The problem at this site on glutaredoxin was to cover a patch of nonpolar side chains while also accommodating the acidic residues and exposed backbone around it, all of which give up water when buried. The binder was an antibody Fv. All structures and binding outcomes here came from computational prediction, and none was measured.

Target sequence: MDMSIEEFIANEVKSNDVVLFMKGTPQFPQCGFSGQVVQILDHLGVGYKGLNVLESAELRNGIKTFSNWPTIPQLYVKGEFVGGCDIVREMFQAGELQQLLSEKGVAVAA

Starting Fv: VH: QVQLVQSGAEVKKPGASVKVSCKAFGYTFTNHLIHWVRQAPGQGLEWVGWIYPKFGVTRYAQKFQGRVTMTRDTSISTAYMELSRLRSDDTAVYYCARDIGGGGTGLASWGQGTMVTVSS VL: DIQMTQSPSSVSASVGDRVTIACQASQYIEDVLNWYQQRPGKAPQLLIYAADTLHSGVPSRFSGSGSGTDFTLTINSLQPEDFATYYCQQAGESPYTFGGGTKLEIK

Structure prediction before any mutation:
Amino acid sequence: MDMSIEEFIANEVKSNDVVLFMKGTPQFPQCGFSGQVVQILDHLGVGYKGLNVLESAELRNGIKTFSNWPTIPQLYVKGEFVGGCDIVREMFQAGELQQLLSEKGVAVAA
Amino acid sequence: QVQLVQSGAEVKKPGASVKVSCKAFGYTFTNHLIHWVRQAPGQGLEWVGWIYPKFGVTRYAQKFQGRVTMTRDTSISTAYMELSRLRSDDTAVYYCARDIGGGGTGLASWGQGTMVTVSS
Amino acid sequence: DIQMTQSPSSVSASVGDRVTIACQASQYIEDVLNWYQQRPGKAPQLLIYAADTLHSGVPSRFSGSGSGTDFTLTINSLQPEDFATYYCQQAGESPYTFGGGTKLEIK
């Protein structure tokens, strides 16, 4: 099993409509920033896969290189990096996250 | 080595508009916010707004809403700030700065500043 | 908008002194507080983000502390290059407002 961390990350973001790289799990976020993104996605009823970077130093370092974004959390939609907590929060508050999800064909519950 | 290079100083009359450019080097331009911050002579720092180049999404401080427009050209890694209906109290140095993202991160890289002087 | 109140507005100190600058937010911002140094005629430079995390290349004599609404920047052994103006900034929500600044002058 010789998949590089870059290949693993690329496969995850390609094979799932919405991926959140975070500290902790969606059930037990381990930082306030990860928790805020979870709350936003849960509020919108968006299905997503949460990947806990605290379980793997290789994943934690790899995701920063993959996106060239230095912080966690990181949100991906249809394989495209959207942003971290600050971007996601600002876009949500203005209705722009909801619009992005709709434009990319991601179902939201309400 | 991140670098932001701004356009040169401008002298304008009241009622005119100014457009300041900010060319980015040394990082993936589309993945980071560009903030605009101004400083009147002898005064403190005032946040004007930001643009997220990936999507063209912007936020402006309320006092500039309706007078400021932030845009970008991703093909040349350049952000722009246009301020219209200029008045004398818009005289300031205008900085662009890169936010590296993720709550609590600061403005790690700053342009050299662009002096805009508004006088009759 | 979140207002940032910075004190003192100016301070005189000698090389080697310990200097403390305070910054207070008008509402809770957790730890989303940045500190900048600005030398005369220069752009600001990031010193500290997330209240207490030193930016890369910043000397260890600088430290930040606080959470919620009350924050402090400390310089533990003042050097000649530290005479500058210091600004705090909240980055919790737009607009990302700055404090009024603290000018640190040589005594």

H: and L: mark the binder's heavy and light chains, and residues without a prefix belong to the target. Numbering is sequential along each chain and follows no antibody scheme.

The first candidate was H:F55Y, in CDR-H2, where the phenylalanine lay against E80, V82, M91 and L100. It underperformed the starting design in silico and was dropped. No reliable pose emerged, so the contacts could not explain what the added hydroxyl had done.

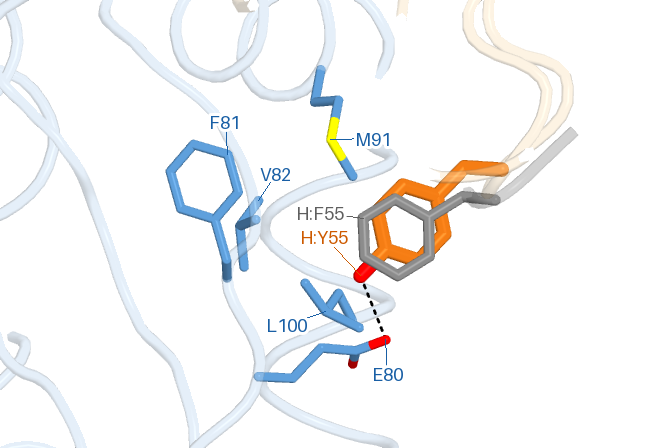
H:F55Y near E80, V82, M91 and L100, with the old side chain gray, the new one orange and target residues blue. Here and below, any dashes link polar atoms that lie close in one sampled model; the description keeps to bonds found in a majority of the models.

H:G101H changed a CDR-H3 glycine whose backbone hydrogen-bonded to T71. This candidate came out behind in the prediction. It could not be placed with confidence, but glycine fits tight spaces and allows unusual backbone angles, and histidine may have been unable to do either.

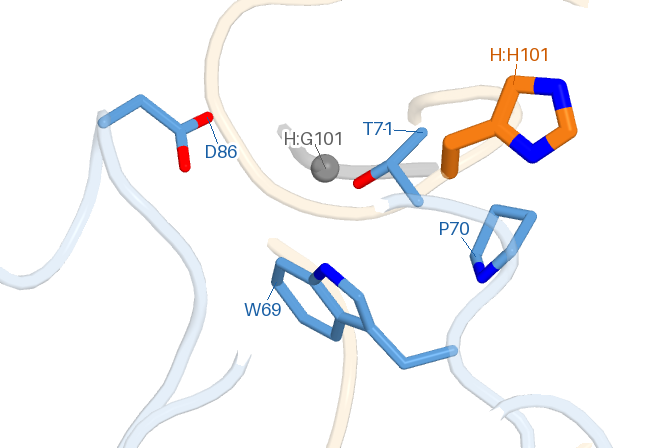
H:G101H laid onto the earlier design's pose, with W69, P70, T71 and D86.

L:S94R replaced a CDR-L3 serine that hydrogen-bonded to E90 through its backbone. It outperformed the start in silico and became the running best. The arginine formed a salt bridge with E90, which apparently outweighed the loss of a contact between L:V32 and F33.

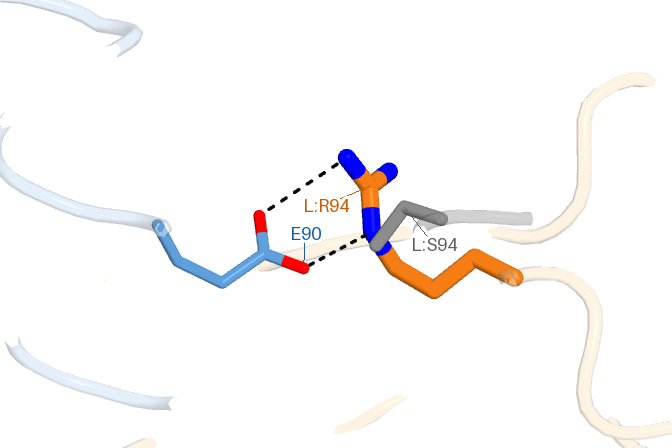
L:S94R beside target residue E90.

Next came H:F55Y/H:G103D. The phenylalanine still rested on E80, V82, M91 and L100, while the glycine only grazed D86. The pair came out ahead in the prediction, and both mutations were kept. H:Y55 retained the ring's packing and added a hydrogen bond to E80. H:D103 settled against F33, G84, C85 and D86 and hydrogen-bonded to the backbone of the latter two. These gains may have offset placing an acid near D86 and losing the salt bridge from H:R59 to E96. Tyrosine alone had underperformed in the starting design, but the aspartate was not tried alone, so the credit could not be divided.

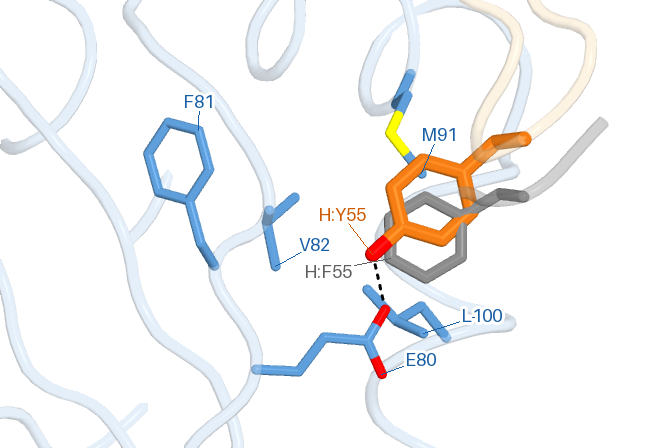
H:F55Y among E80, F81, V82, M91 and L100.

In H:N31S/H:G101A, the asparagine had only brushed S67 and W69, and the glycine backbone was by then hydrogen-bonded to W69. The prediction put this candidate far behind the running best. It gave no dependable pose. Even a methyl group might have disturbed CDR-H3, though the serine could also have contributed.

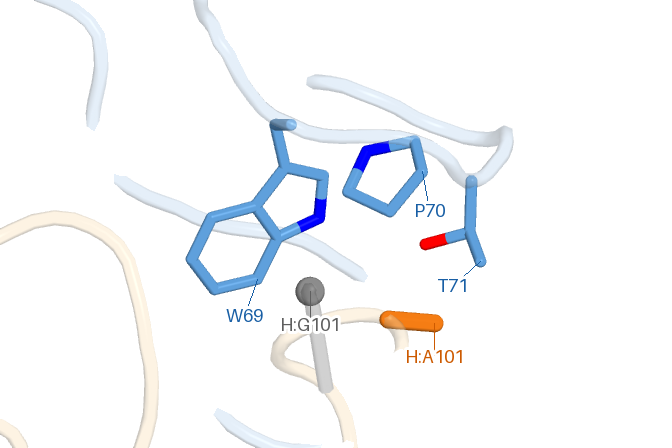
H:G101A next to W69, P70 and T71.

H:Y52F removed the hydroxyl from a CDR-H2 tyrosine that hydrogen-bonded to the V82 backbone and leaned on I87. It underperformed in silico. The ring still met I87, but the hydrogen bond was gone and H:Y55 lost touch with L100. New contacts from H:W50 to D86 and from H:K54 to E80, the latter a salt bridge, apparently could not compensate, suggesting that the hydroxyl helped anchor the loop.

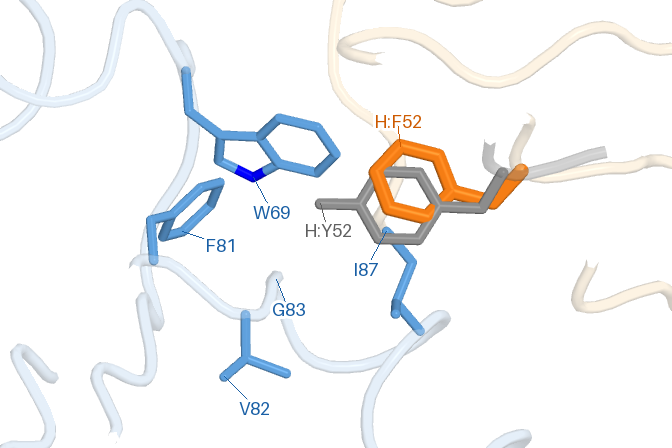
H:Y52F with W69, F81, V82, G83 and I87.

L:R94K exchanged the arginine paired with E90 for another cation. The two designs finished about level in the prediction, and arginine stayed. Lysine lacked the salt bridge and sat near the positive charge of R89, so the contacts did not explain the tie.

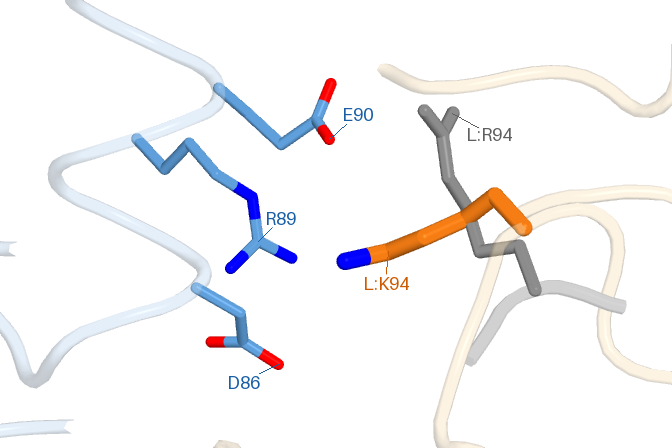
L:R94K near D86, R89 and E90.

H:G101V put a branched side chain on the glycine that hydrogen-bonded to W69. It underperformed by a wide margin in silico, with no trustworthy pose. Here the loss belonged to this position alone, probably because valine crowded the site or restricted the loop's backbone.

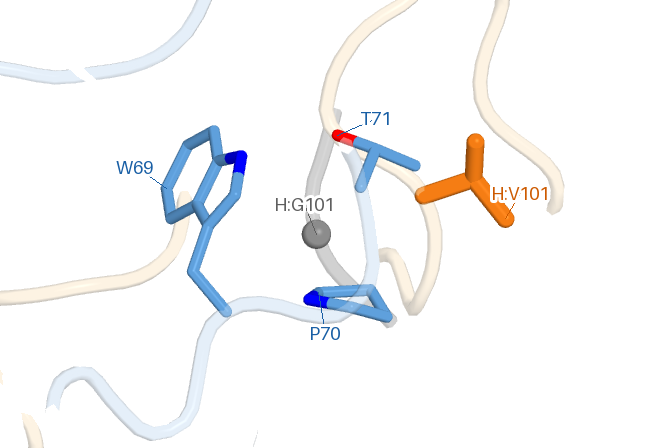
H:G101V alongside W69, P70 and T71.

H:D99R reversed the charge of a CDR-H3 aspartate that had no consistent target contact, although it had been near D86 in the starting design. This candidate came out far ahead in the prediction and became the running best. H:R99 formed a salt bridge with D86, and giving that acid a complementary partner was the likely benefit. Elsewhere, H:N31 engaged F81 and the S67 backbone and H:K54 met E80, while H:D103 let go of G84 and C85.

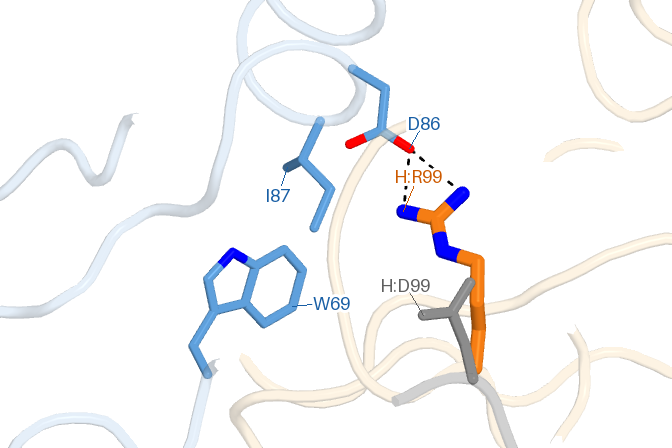
H:D99R with W69, D86 and I87.

H:R59N shortened a CDR-H2 arginine that, in the running best, formed salt bridges with E90 and E96 and hydrogen-bonded to the E90 backbone. It fell behind in the prediction. Asparagine still hydrogen-bonded to E90, but a short neutral amide presumably could not replace a cation spanning both acids. The H:N31 contact with F81 and the H:K54 contact with E80 also disappeared.

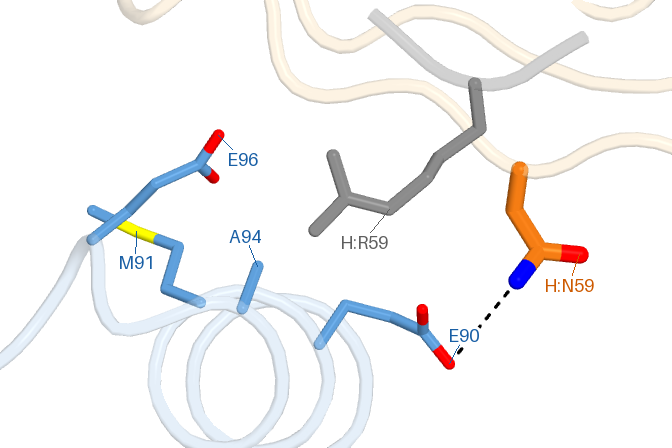
H:R59N near E90, M91, A94 and E96.

H:W50K replaced a tryptophan that lay against E90. In silico it roughly matched the running best and was not kept. Lysine made a salt bridge with E90 while H:R59 lost its own, so the mutation may simply have traded one ion pair for another.

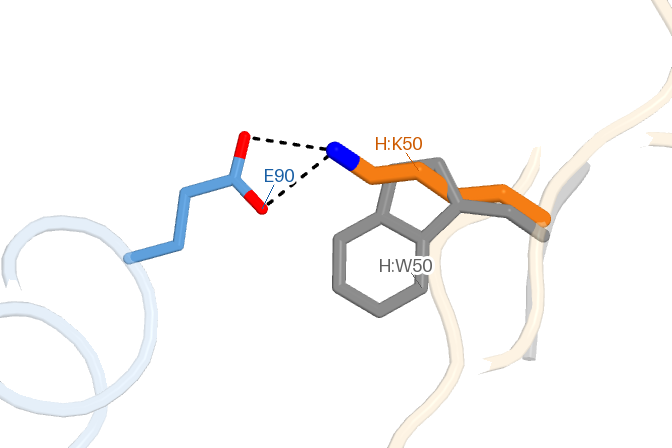
H:W50K beside E90.

H:D103N neutralized an aspartate that touched F33 and D86, paired with R89 and sat close to the negative charge of D86. It outperformed the running best in silico and was carried forward. Asparagine kept only the packing against D86. Relief from repulsion was plausibly worth more than the lost salt bridge and F33 contact.

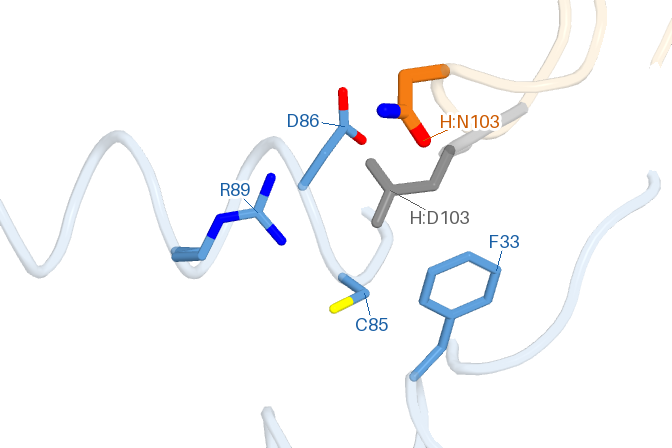
H:D103N with F33, C85, D86 and R89.

H:K54W altered a lysine that rested on E80 and hydrogen-bonded to the F81 backbone. The candidate came out behind in the prediction. Tryptophan touched and hydrogen-bonded to E80, while H:Y55 took over the F81 bond but lost M91, and H:N31 lost its bond to S67. The bulky ring may have shifted the loops, besides removing a positive charge next to an acid.

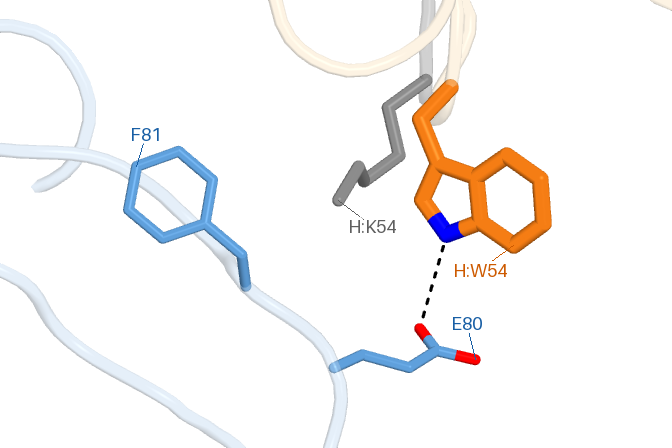
H:K54W next to E80 and F81.

H:Y55A/H:R98F changed both the tyrosine contacting E80, V82, M91 and L100 and an arginine that only skimmed N68. In silico, it underperformed heavily. Alanine scarcely reached M91 and H:F98 found no regular partner, although L:R94 gained packing against E90. Uncovering the nonpolar patch was a plausible cause, but an effect of H:R98F on the shape of CDR-H3 could not be excluded.

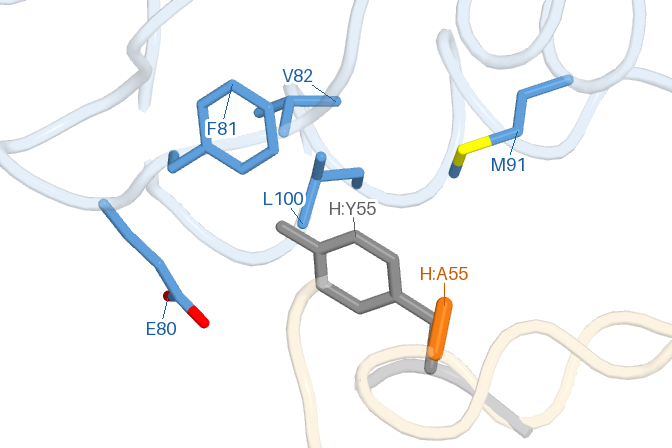
H:Y55A among E80, F81, V82, M91 and L100.

L:Y96F took the hydroxyl off a CDR-L3 tyrosine that had originally hydrogen-bonded to E90 but by then hardly reached it. The predicted outcome was essentially unchanged, and tyrosine remained. Phenylalanine made no lasting contact, consistent with a position that had become peripheral.

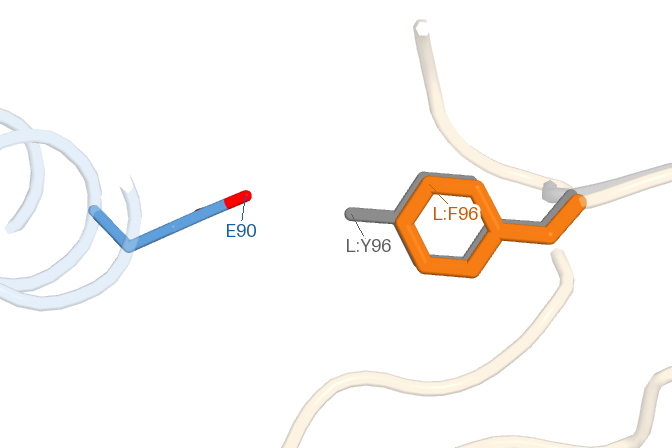
L:Y96F near E90.

H:Y55F/H:G101E removed the hydroxyl that bonded to E80 and replaced the glycine lying lightly against W69, P70 and T71. It landed far behind in the prediction. H:F55 kept the ring's packing and H:E101 touched P70, but H:I100 lost P70, H:G102 lost its bond to T71, and H:N103 lost D86. That pattern suggested a displaced CDR-H3, in line with the other replacements of this glycine, though the missing hydroxyl may have shared the blame.

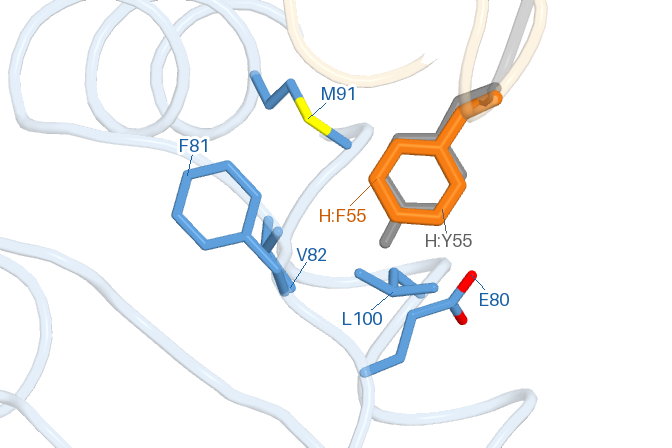
H:Y55F with E80, F81, V82, M91 and L100.

H:I100D put an acid in place of the CDR-H3 isoleucine resting on P70. It came out about even in the prediction and was not adopted. Aspartate also lay against P70, and L:R94 gained packing on E90, so this position did not seem to require a hydrophobic side chain.

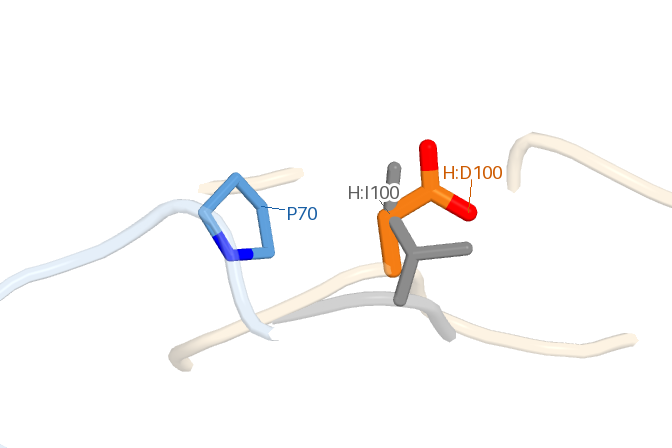
H:I100D beside P70.

The overall best design was H:F55Y/H:D99R/H:G103N/L:S94R, with the asparagine reached by way of aspartate. It far outperformed the start in silico, and its interface was predicted with confidence.

Final Fv: VH: QVQLVQSGAEVKKPGASVKVSCKAFGYTFTNHLIHWVRQAPGQGLEWVGWIYPKYGVTRYAQKFQGRVTMTRDTSISTAYMELSRLRSDDTAVYYCARRIGGNGTGLASWGQGTMVTVSS VL: DIQMTQSPSSVSASVGDRVTIACQASQYIEDVLNWYQQRPGKAPQLLIYAADTLHSGVPSRFSGSGSGTDFTLTINSLQPEDFATYYCQQAGERPYTFGGGTKLEIK

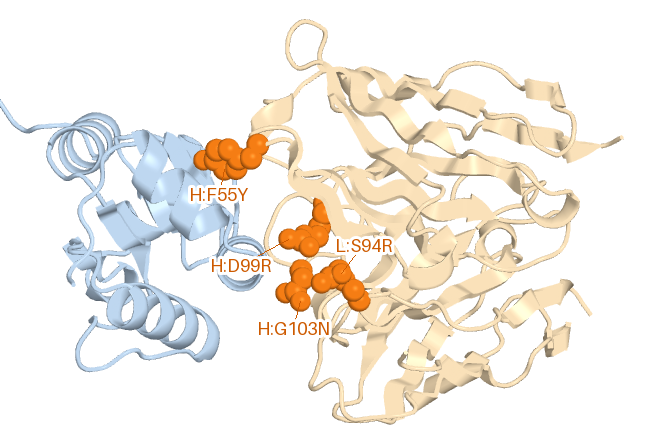
The whole final complex, with the target pale blue, the binder pale orange and side chains that differ from the start as orange spheres.

Taken together, the predictions favored a binder that met this target's acids with well-placed arginines: H:R99 at D86, L:R94 at E90, and H:R59 across E90 and E96. Lysine did about as well at L:94, while an extra cation at H:50 added nothing evident. Next to D86, neutral H:N103 was preferred to aspartate.

On the nonpolar patch, they favored an aromatic ring at H:55 over V82, M91 and L100, although tyrosine's advantage over phenylalanine was never isolated. H:L33 and H:Y52 covered I87. The exposed target backbone was served by the H:Y52 hydroxyl at V82, H:K54 at F81, and H:N31 and H:H32 at S67 and N68, while the H:G102 backbone bonded to T71.

The predictions also favored keeping glycine at H:101, since every candidate that replaced it fell behind. Other changes to avoid were removing the H:Y52 hydroxyl, putting a short neutral residue at H:59 and placing a bulky aromatic at H:54. H:100 and L:96 tolerated the substitutions tried and appeared to leave more room for variation.